# Designing a minibinder for a MafI family immunity protein

A tryptophan, with its broad aromatic ring, is the most distinctive residue at the site considered here on a MafI family immunity protein from Nocardioides sp. The surface around it is largely helical and mixes acidic side chains with hydrophobic ones.

Target sequence: MNAYLLECVGFFEEVRGMVPAIDLADARSLLDHGEPAEGVSILAWVLAEQGITITNEMAAKVRRLTAELIDPQDLPAQFRV

Starting minibinder, 78 residues: MSESERAAAALRKEGILATIRIFKRVLARQRKFIIDDVAENGEGAAVSPEEAPEIVETIDRLIALLDELEPLVERHLP

Computed backbone of the complex, before any changes:
């Protein structure tokens, strides 16, 4: 497992404790099937829709992990800045 | 509807639209992987050369449906 994938899975594990498990299924599938940036993006939307307070550290991590593959317009607003 | 409820609805709409666009990108990438894998590996590909055309065609139909869905969501959700 490469370092990028490990970091994306690490972020998934951080989020797993914060939201209902049923809301994680799509992100899990994306991570498991070679789409980790998309998985992280879906986790960001789950966090936003659940009303979870996003730390600056978490937002910066999401931006870094998605920067090359995900259009910033497809992230929740609190992650884009 | 309260201001809070309107903001929540707008966030859900934005999330649905972003999810549609993300899923289209995933499908396009999977489509390309299948085509490239068959070209490179032939009978050793993860999806056989015999099965690949039907799967690719199905992916293309899914992308087309998502292309139709996106403007409906944009137009009809609050």
């Amino acid at each position: 497992m490469n370092a990028y994938l490990l970091e994306c899975v690490g972020f998934f594990e951080e989020v797993r404790g914060m939201v209902p498990a049923i809301d994680l299924a799509d992100a899990r599938s994306l991570l498991d099937h070679g789409e980790p940036a998309e998985g992280v993006s879906i986790l960001a939307w789950v966090l936003a829709e659940q009303g979870i307070t996003i730390t600056n550290e978490m937002a910066a991590k999401v931006r870094r992990l998605t920067a090359e593959l995900i259009d910033p317009q497809d992230l929740p607003a609190q992650f884009r800045v | 509807m309260s201001e809070s409820e309107r903001a929540a609805a707008a966030l859900r709409k934005e999330g649905i639209l972003a999810t549609i666009r993300i899923f289209k990108r995933v499908l396009a990438r999977q489509r390309k992987f299948i085509i490239d894998d068959v070209a490179e590996n032939g009978e050793g590909a993860a999806v056989s050369p015999e099965e690949a055309p039907e799967i690719v065609e199905t992916i293309d139909r899914l992308i087309a449906l998502l292309d139709e869905l996106e403007p409906l969501v944009e137009r009809h959700l609050p």

Every structure and binding effect below is computed, and none has been measured in a laboratory. Each variant is made from the working design, the best so far, and compared with it. The first working design is the starting minibinder, which has no reliably predicted placement on the target.

## T19V

Problem. T19V changes the binder's first helix. Is the predicted result stronger binding, weaker binding or no change?

Solution. Essentially no change is predicted. Valine trades threonine's hydroxyl for a methyl group while keeping its branched shape. Neither version docks convincingly, and Thr19 stays.

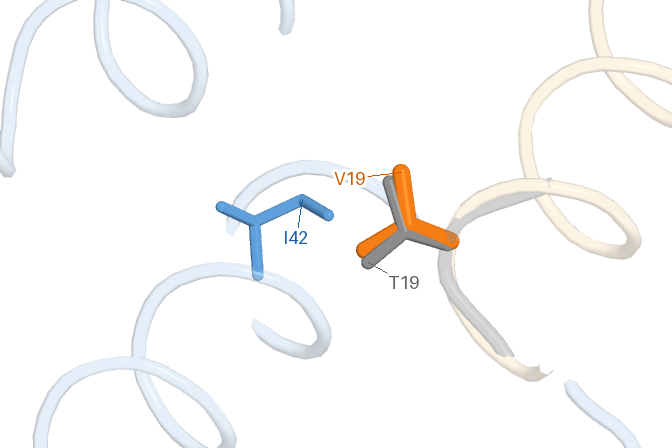
T19V near target Ile42, with the old side chain gray, the new one orange and the target's residues blue. Only one of the repeated predictions is pictured each time, with dashes for its possible hydrogen bonds; the text goes by what most predictions agree on, which may be fewer bonds.

## G15L

Problem. How does G15L, in the first helix, alter recognition of the target?

Solution. Predicted recognition worsens. Leucine generally suits a helix better than glycine but needs much more room. With both placements uncertain, no contact explains the result, and Gly15 stays.

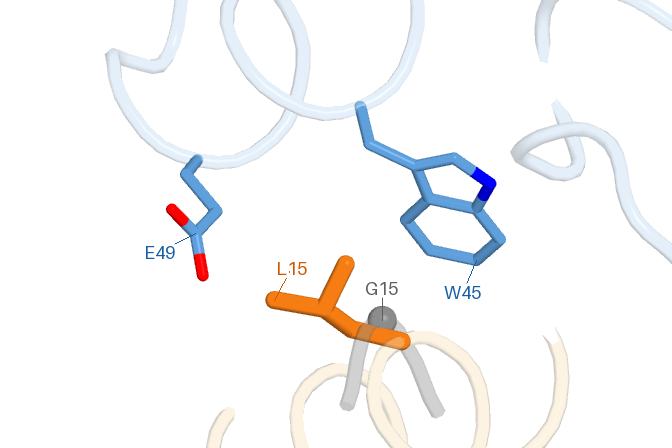
G15L with target Trp45 and Glu49.

## A18Y

Problem. Which is expected to bind more tightly, the A18Y variant or the working design?

Solution. The working design is, and it keeps Ala18. A large phenolic ring may be hard to accommodate at this first-helix position, though neither design is placed well enough to tell.

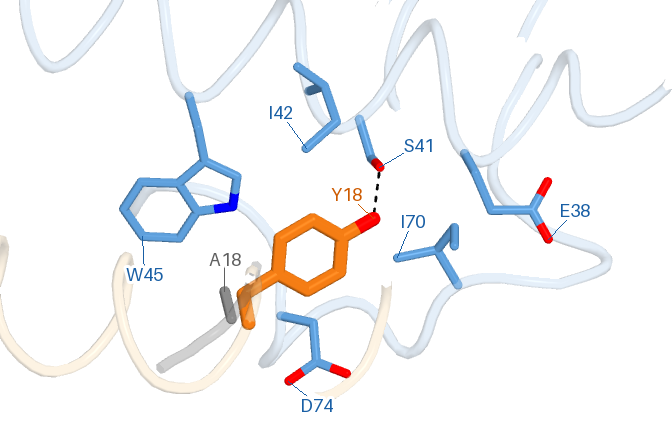
A18Y among target residues including Ile42, Trp45 and Asp74.

## A18S+I22H

Problem. Sort A18S+I22H into one of three bins: stronger binder, weaker binder or no change. Where does it go?

Solution. It is a weaker binder in the prediction and is dropped. Both replacements make the first helix more polar, and docking remains uncertain. Their separate effects cannot be told apart here.

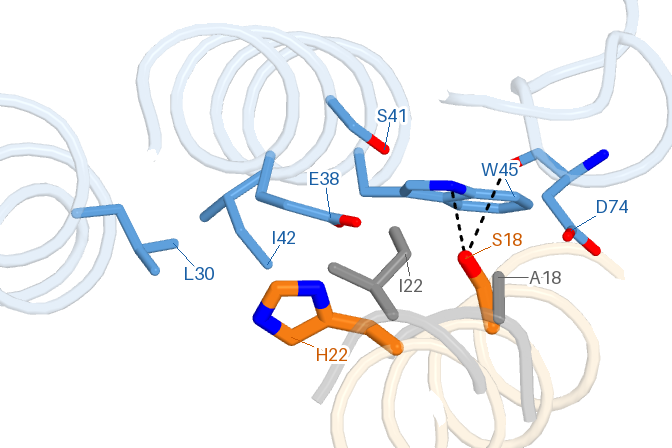
A18S+I22H with target residues including Glu38, Ile42 and Trp45.

## R29Y

Problem. What does R29Y do to the way the binder recognises the target?

Solution. Modelled recognition worsens, so Arg29 stays. An aromatic ring replaces a long, positive side chain in the first helix, but no dependable complex emerges to show why that hurts.

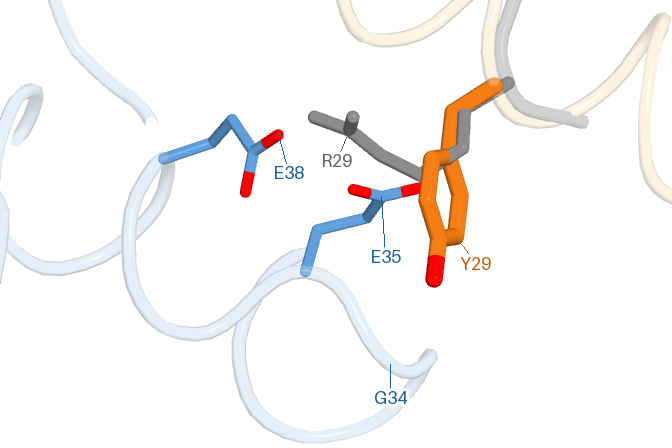
R29Y beside target Gly34, Glu35 and Glu38.

## R29N

Problem. Compare R29N with the working design: which binds more tightly?

Solution. The R29N variant does, by a large predicted margin, and it becomes the working design. The binder now takes a well-defined position, with Asn29 hydrogen bonding to target Glu35 and Glu38 and resting against Glu35. Arginine might seem the natural partner for glutamates, but a short amide probably fits their geometry better than either arginine or tyrosine.

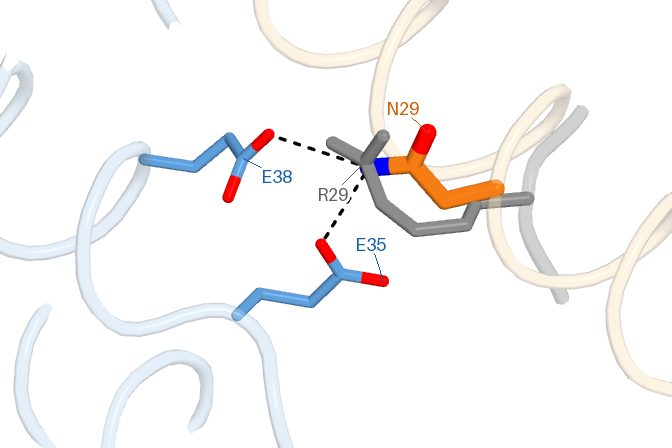
R29N beside target Glu35 and Glu38.

## L11F

Problem. Does L11F, early in the first helix, give a stronger binder, a weaker binder or no change?

Solution. A far weaker binder is predicted. Binder Leu11 lies against target Glu49, whereas the phenylalanine version cannot be placed reliably. The larger, rigid ring may not fit this end of the interface. Leu11 stays.

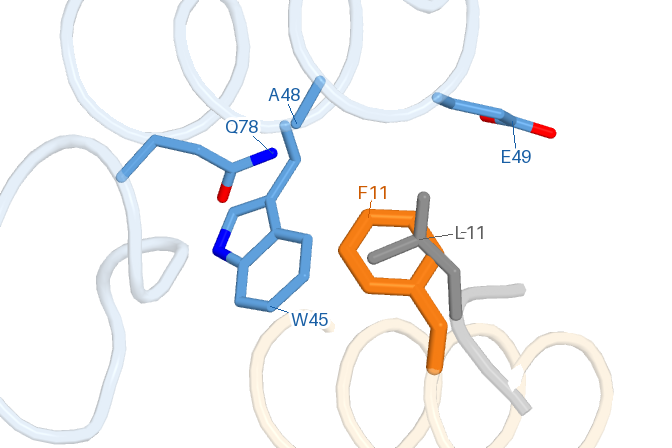
L11F with target Trp45, Ala48, Glu49 and Gln78.

## R21A+R25Y

Problem. How does R21A+R25Y affect recognition?

Solution. Predicted recognition worsens sharply, and both arginines are kept. In the working design each reaches from the first helix to form a salt bridge with target Asp74, and Arg25 also touches target Ile70. The variant loses its defined placement. Removing positive charge near Asp74 is a plausible cause, though neither replacement can take the whole blame.

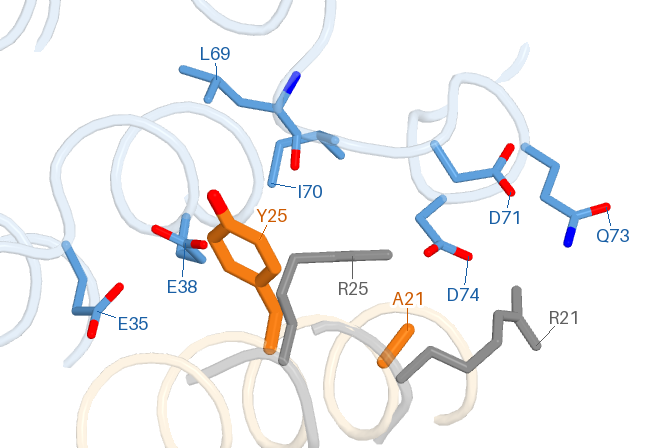
R21A+R25Y laid onto the earlier design's pose, with target residues including Ile70 and Asp74.

## G15F+V26N

Problem. Which holds the target more tightly, G15F+V26N or the working design?

Solution. The working design is predicted to, by far, and is retained. On its first helix, Gly15 just grazes target Trp45 and Glu49, while Val26 nestles against target Leu30, Glu35 and Glu38. The variant has no convincing docking. Crowding at position 15, lost nonpolar contact at position 26, or both could be responsible.

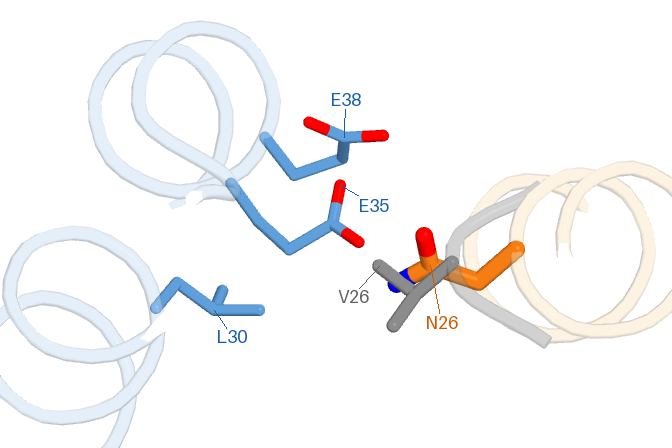
V26N with target Leu30, Glu35 and Glu38.

## E14A

Problem. Which bin fits E14A: stronger, weaker or unchanged binding?

Solution. Binding is computed to be much weaker. Glu14, in the binder's first helix, lies against target Trp45 and forms a salt bridge with target Arg80. Alanine has neither the reach nor the charge, which may be why the complex becomes uncertain. Glu14 stays.

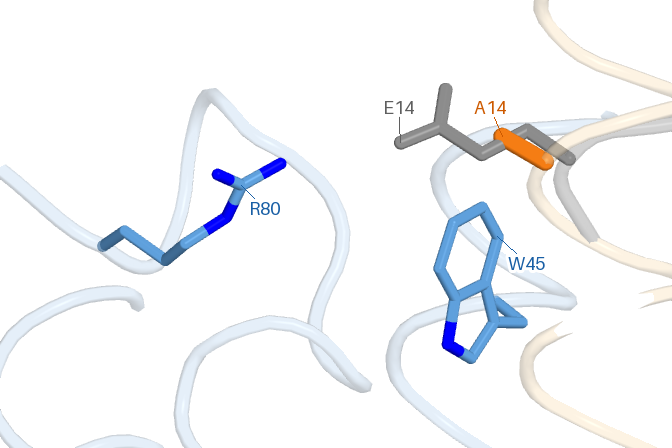
E14A with target Trp45 and Arg80.

## R25V

Problem. How does R25V change the binder's recognition of its target?

Solution. Recognition is predicted to worsen, so Arg25 stays. Valine touches target Glu38 but gives up arginine's contact with target Ile70 and its salt bridge to Asp74. A long, positive side chain seems better able to reach that target loop.

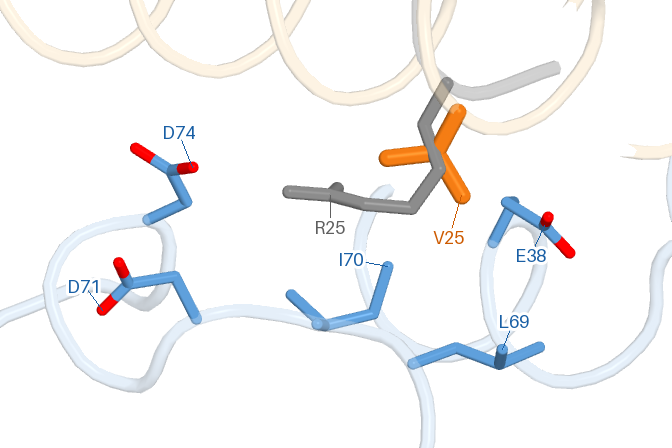
R25V with target residues including Glu38, Ile70 and Asp74.

## F23Y

Problem. Set F23Y beside the working design: which binds more tightly?

Solution. The F23Y variant is predicted to, and it is carried forward. Phe23, in the first helix, has no persistent target contact, whereas Tyr23 rests on target Leu30. Binder Ile22 also gains contact with target Ser41. The added hydroxyl may favor a slightly different seating of the ring or helix, although no hydrogen bond from it to the target appears.

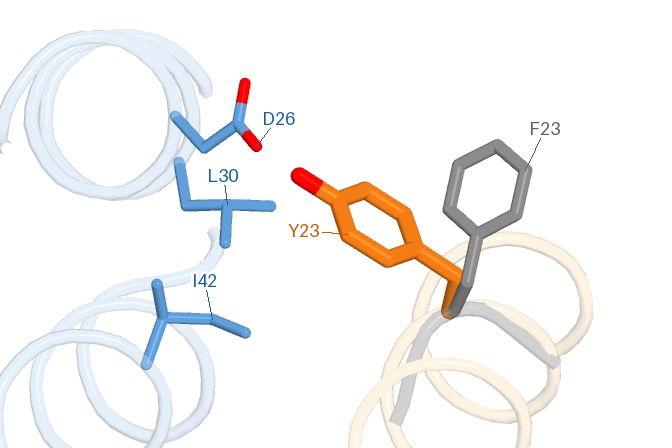
F23Y with target Asp26, Leu30 and Ile42.

## N29Y

Problem. Should N29Y be classed as a stronger binder, a weaker binder or no change?

Solution. It is modelled as far weaker. The hydrogen bonds from binder Asn29 to target Glu35 and Glu38 disappear, along with any reliable placement. Tyrosine can donate a hydrogen bond too, but its ring probably holds the donor too far out. Asn29 stays.

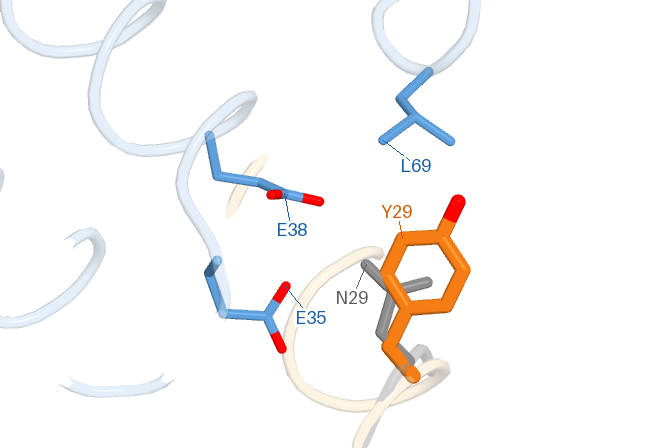
N29Y with target Glu35, Glu38 and Leu69.

## I22M

Problem. What happens to recognition with I22M?

Solution. Predicted recognition becomes much worse, and Ile22 is retained. Isoleucine sits against target Glu38, Ser41 and Ile42, and methionine exchanges Ser41 for Leu30. Binder Thr19 loses target Ile42, and binder Tyr23 loses Leu30. Binder Arg25 gains a salt bridge to target Asp74 but loses a hydrogen bond to the backbone of target Leu69. The longer, unbranched side chain appears to unsettle its neighbours.

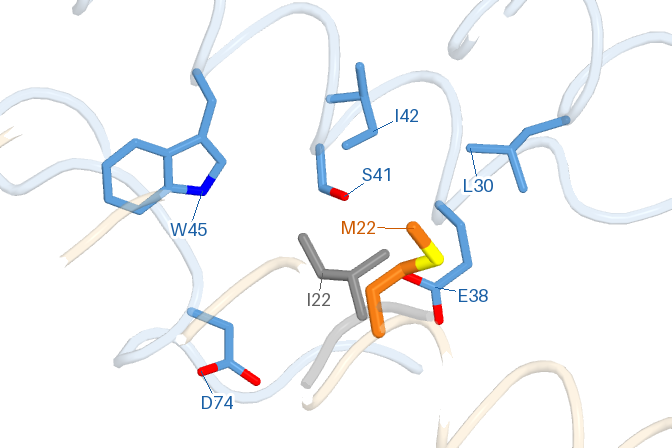
I22M among target residues including Leu30, Glu38, Ser41 and Ile42.

## E14M

Problem. Between E14M and the working design, which is the tighter binder?

Solution. The working design is, by a wide computed margin, so Glu14 stays. Methionine preserves the contact with target Trp45 but cannot form the salt bridge to target Arg80. Binder Thr19 and Ile22 also part from target Ile42 and Ser41, respectively. Touching the tryptophan is apparently insufficient without the negative charge.

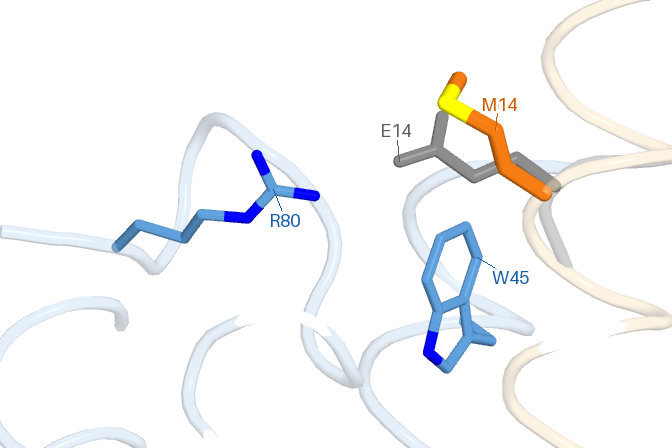
E14M with target Trp45 and Arg80.

## I22H

Problem. Does I22H alone belong under stronger, weaker or unchanged binding?

Solution. Much weaker binding is expected, and the variant is dropped. Binder Ile22 fits against target Glu38, Ser41 and Ile42, but with histidine no trustworthy complex forms. A flat, polar ring seems a poor substitute for a branched hydrocarbon here.

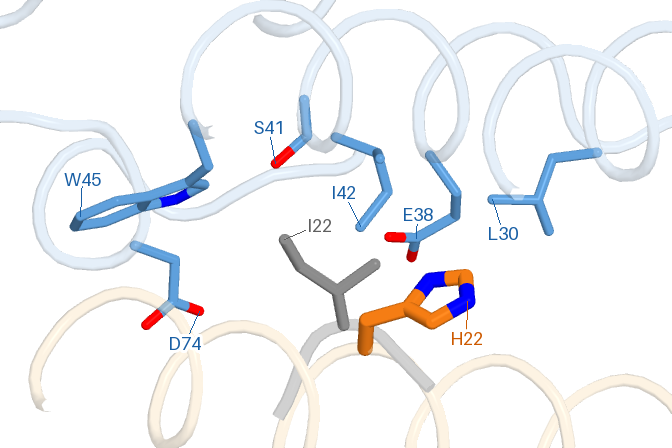
I22H among target residues including Glu38, Ser41 and Ile42.

## Y23R

Problem. How does Y23R alter recognition?

Solution. Modelled recognition worsens, so Tyr23 stays. Arginine makes a salt bridge with target Asp26 in place of the ring's contact with target Leu30. Binder Ile22 loses target Ser41, while target Glu35 loses its packing with binder Asn29 and its hydrogen bond from binder Gln30. The new charge pair apparently cannot repay these losses.

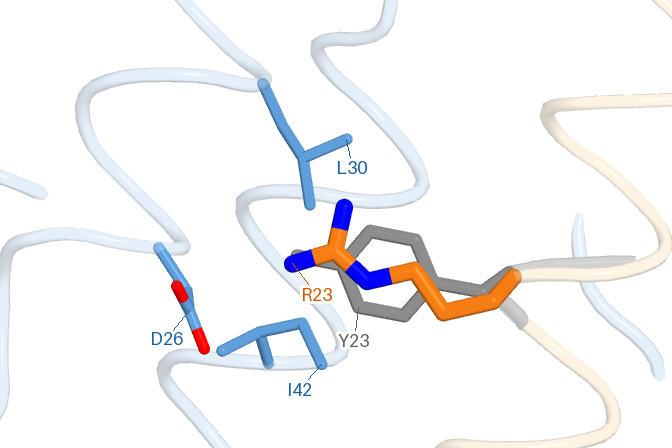
Y23R with target Asp26, Leu30 and Ile42.

## E14V

Problem. Compare E14V with the working design: which binds the target more tightly?

Solution. The prediction strongly favors the working design, which is kept. Valine leaves the placement uncertain, whereas binder Glu14 engages target Trp45 and Arg80. Alanine, methionine and valine differ in shape but all lack the carboxylate, suggesting that the salt bridge matters.

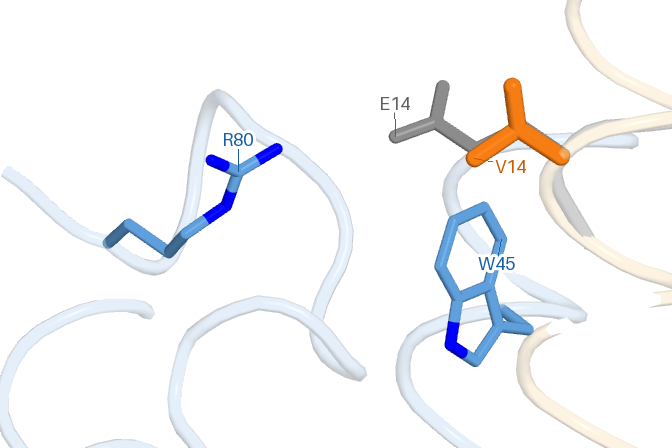
E14V with target Trp45 and Arg80.

## E43G+V73A

Problem. E43G+V73A changes a binder loop and the second helix, respectively. Is the result stronger binding, weaker binding or no change?

Solution. Stronger binding is predicted, and both replacements are adopted. Neither position makes lasting contact with the target before or after, and binder Ile22 loses target Ser41, so the contacts do not explain the gain. An effect on the binder's own fold is possible, but neither replacement can be credited alone.

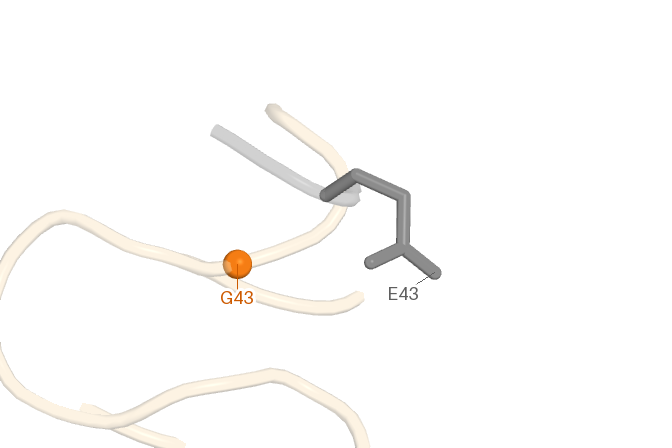
E43G, with the old binder laid onto the new pose and no target residue close enough to be drawn.

## R29N+F23Y+E43G+V73A

The best design overall carries these four replacements. It is predicted to bind far better than the start, through a confidently modelled interface along its first helix.

Final sequence: MSESERAAAALRKEGILATIRIYKRVLANQRKFIIDDVAENGGGAAVSPEEAPEIVETIDRLIALLDELEPLAERHLP

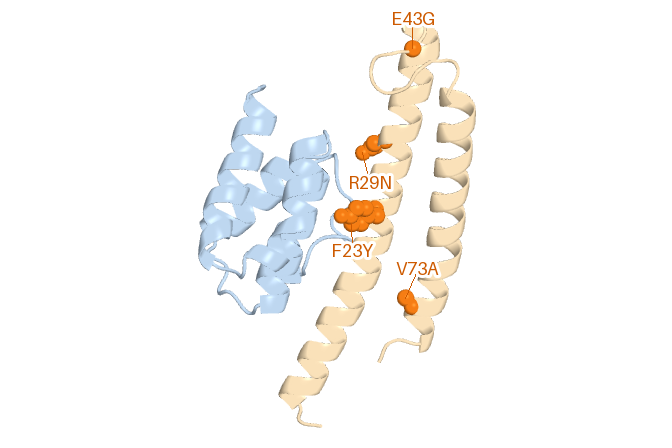
The whole final complex, with the target pale blue, the binder pale orange and side chains that differ from the start as orange spheres.

## What this target wants from a binder

The predictions favor a helix with well-matched polar groups flanking a compact nonpolar middle. Toward one end, binder position 14 needs glutamate's length and charge to lie against target Trp45 and pair with Arg80. At the other, position 29 does best with asparagine's short amide, which bonds to target Glu35 and Glu38. Binder Arg21 supplies a positive partner for target Asp74, though it is never replaced alone. Arginine is also preferred to valine at position 25, despite having no steady contact in the final complex.

In the middle, binder Ile22 and Val26 set branched hydrocarbons against the patch formed by target Leu30, Glu35, Glu38 and Ile42. At position 23, tyrosine resting on Leu30 outperforms phenylalanine and arginine. Binder Leu11, Ala18 and Thr19 complete the contact face.

The predictions discourage extra bulk at binder positions 11, 15 and 18, nonpolar residues at 14, methionine or histidine at 22, and arginine or tyrosine at 29. Even on this acidic surface, they favor positive charge only where the side chain also seems to fit.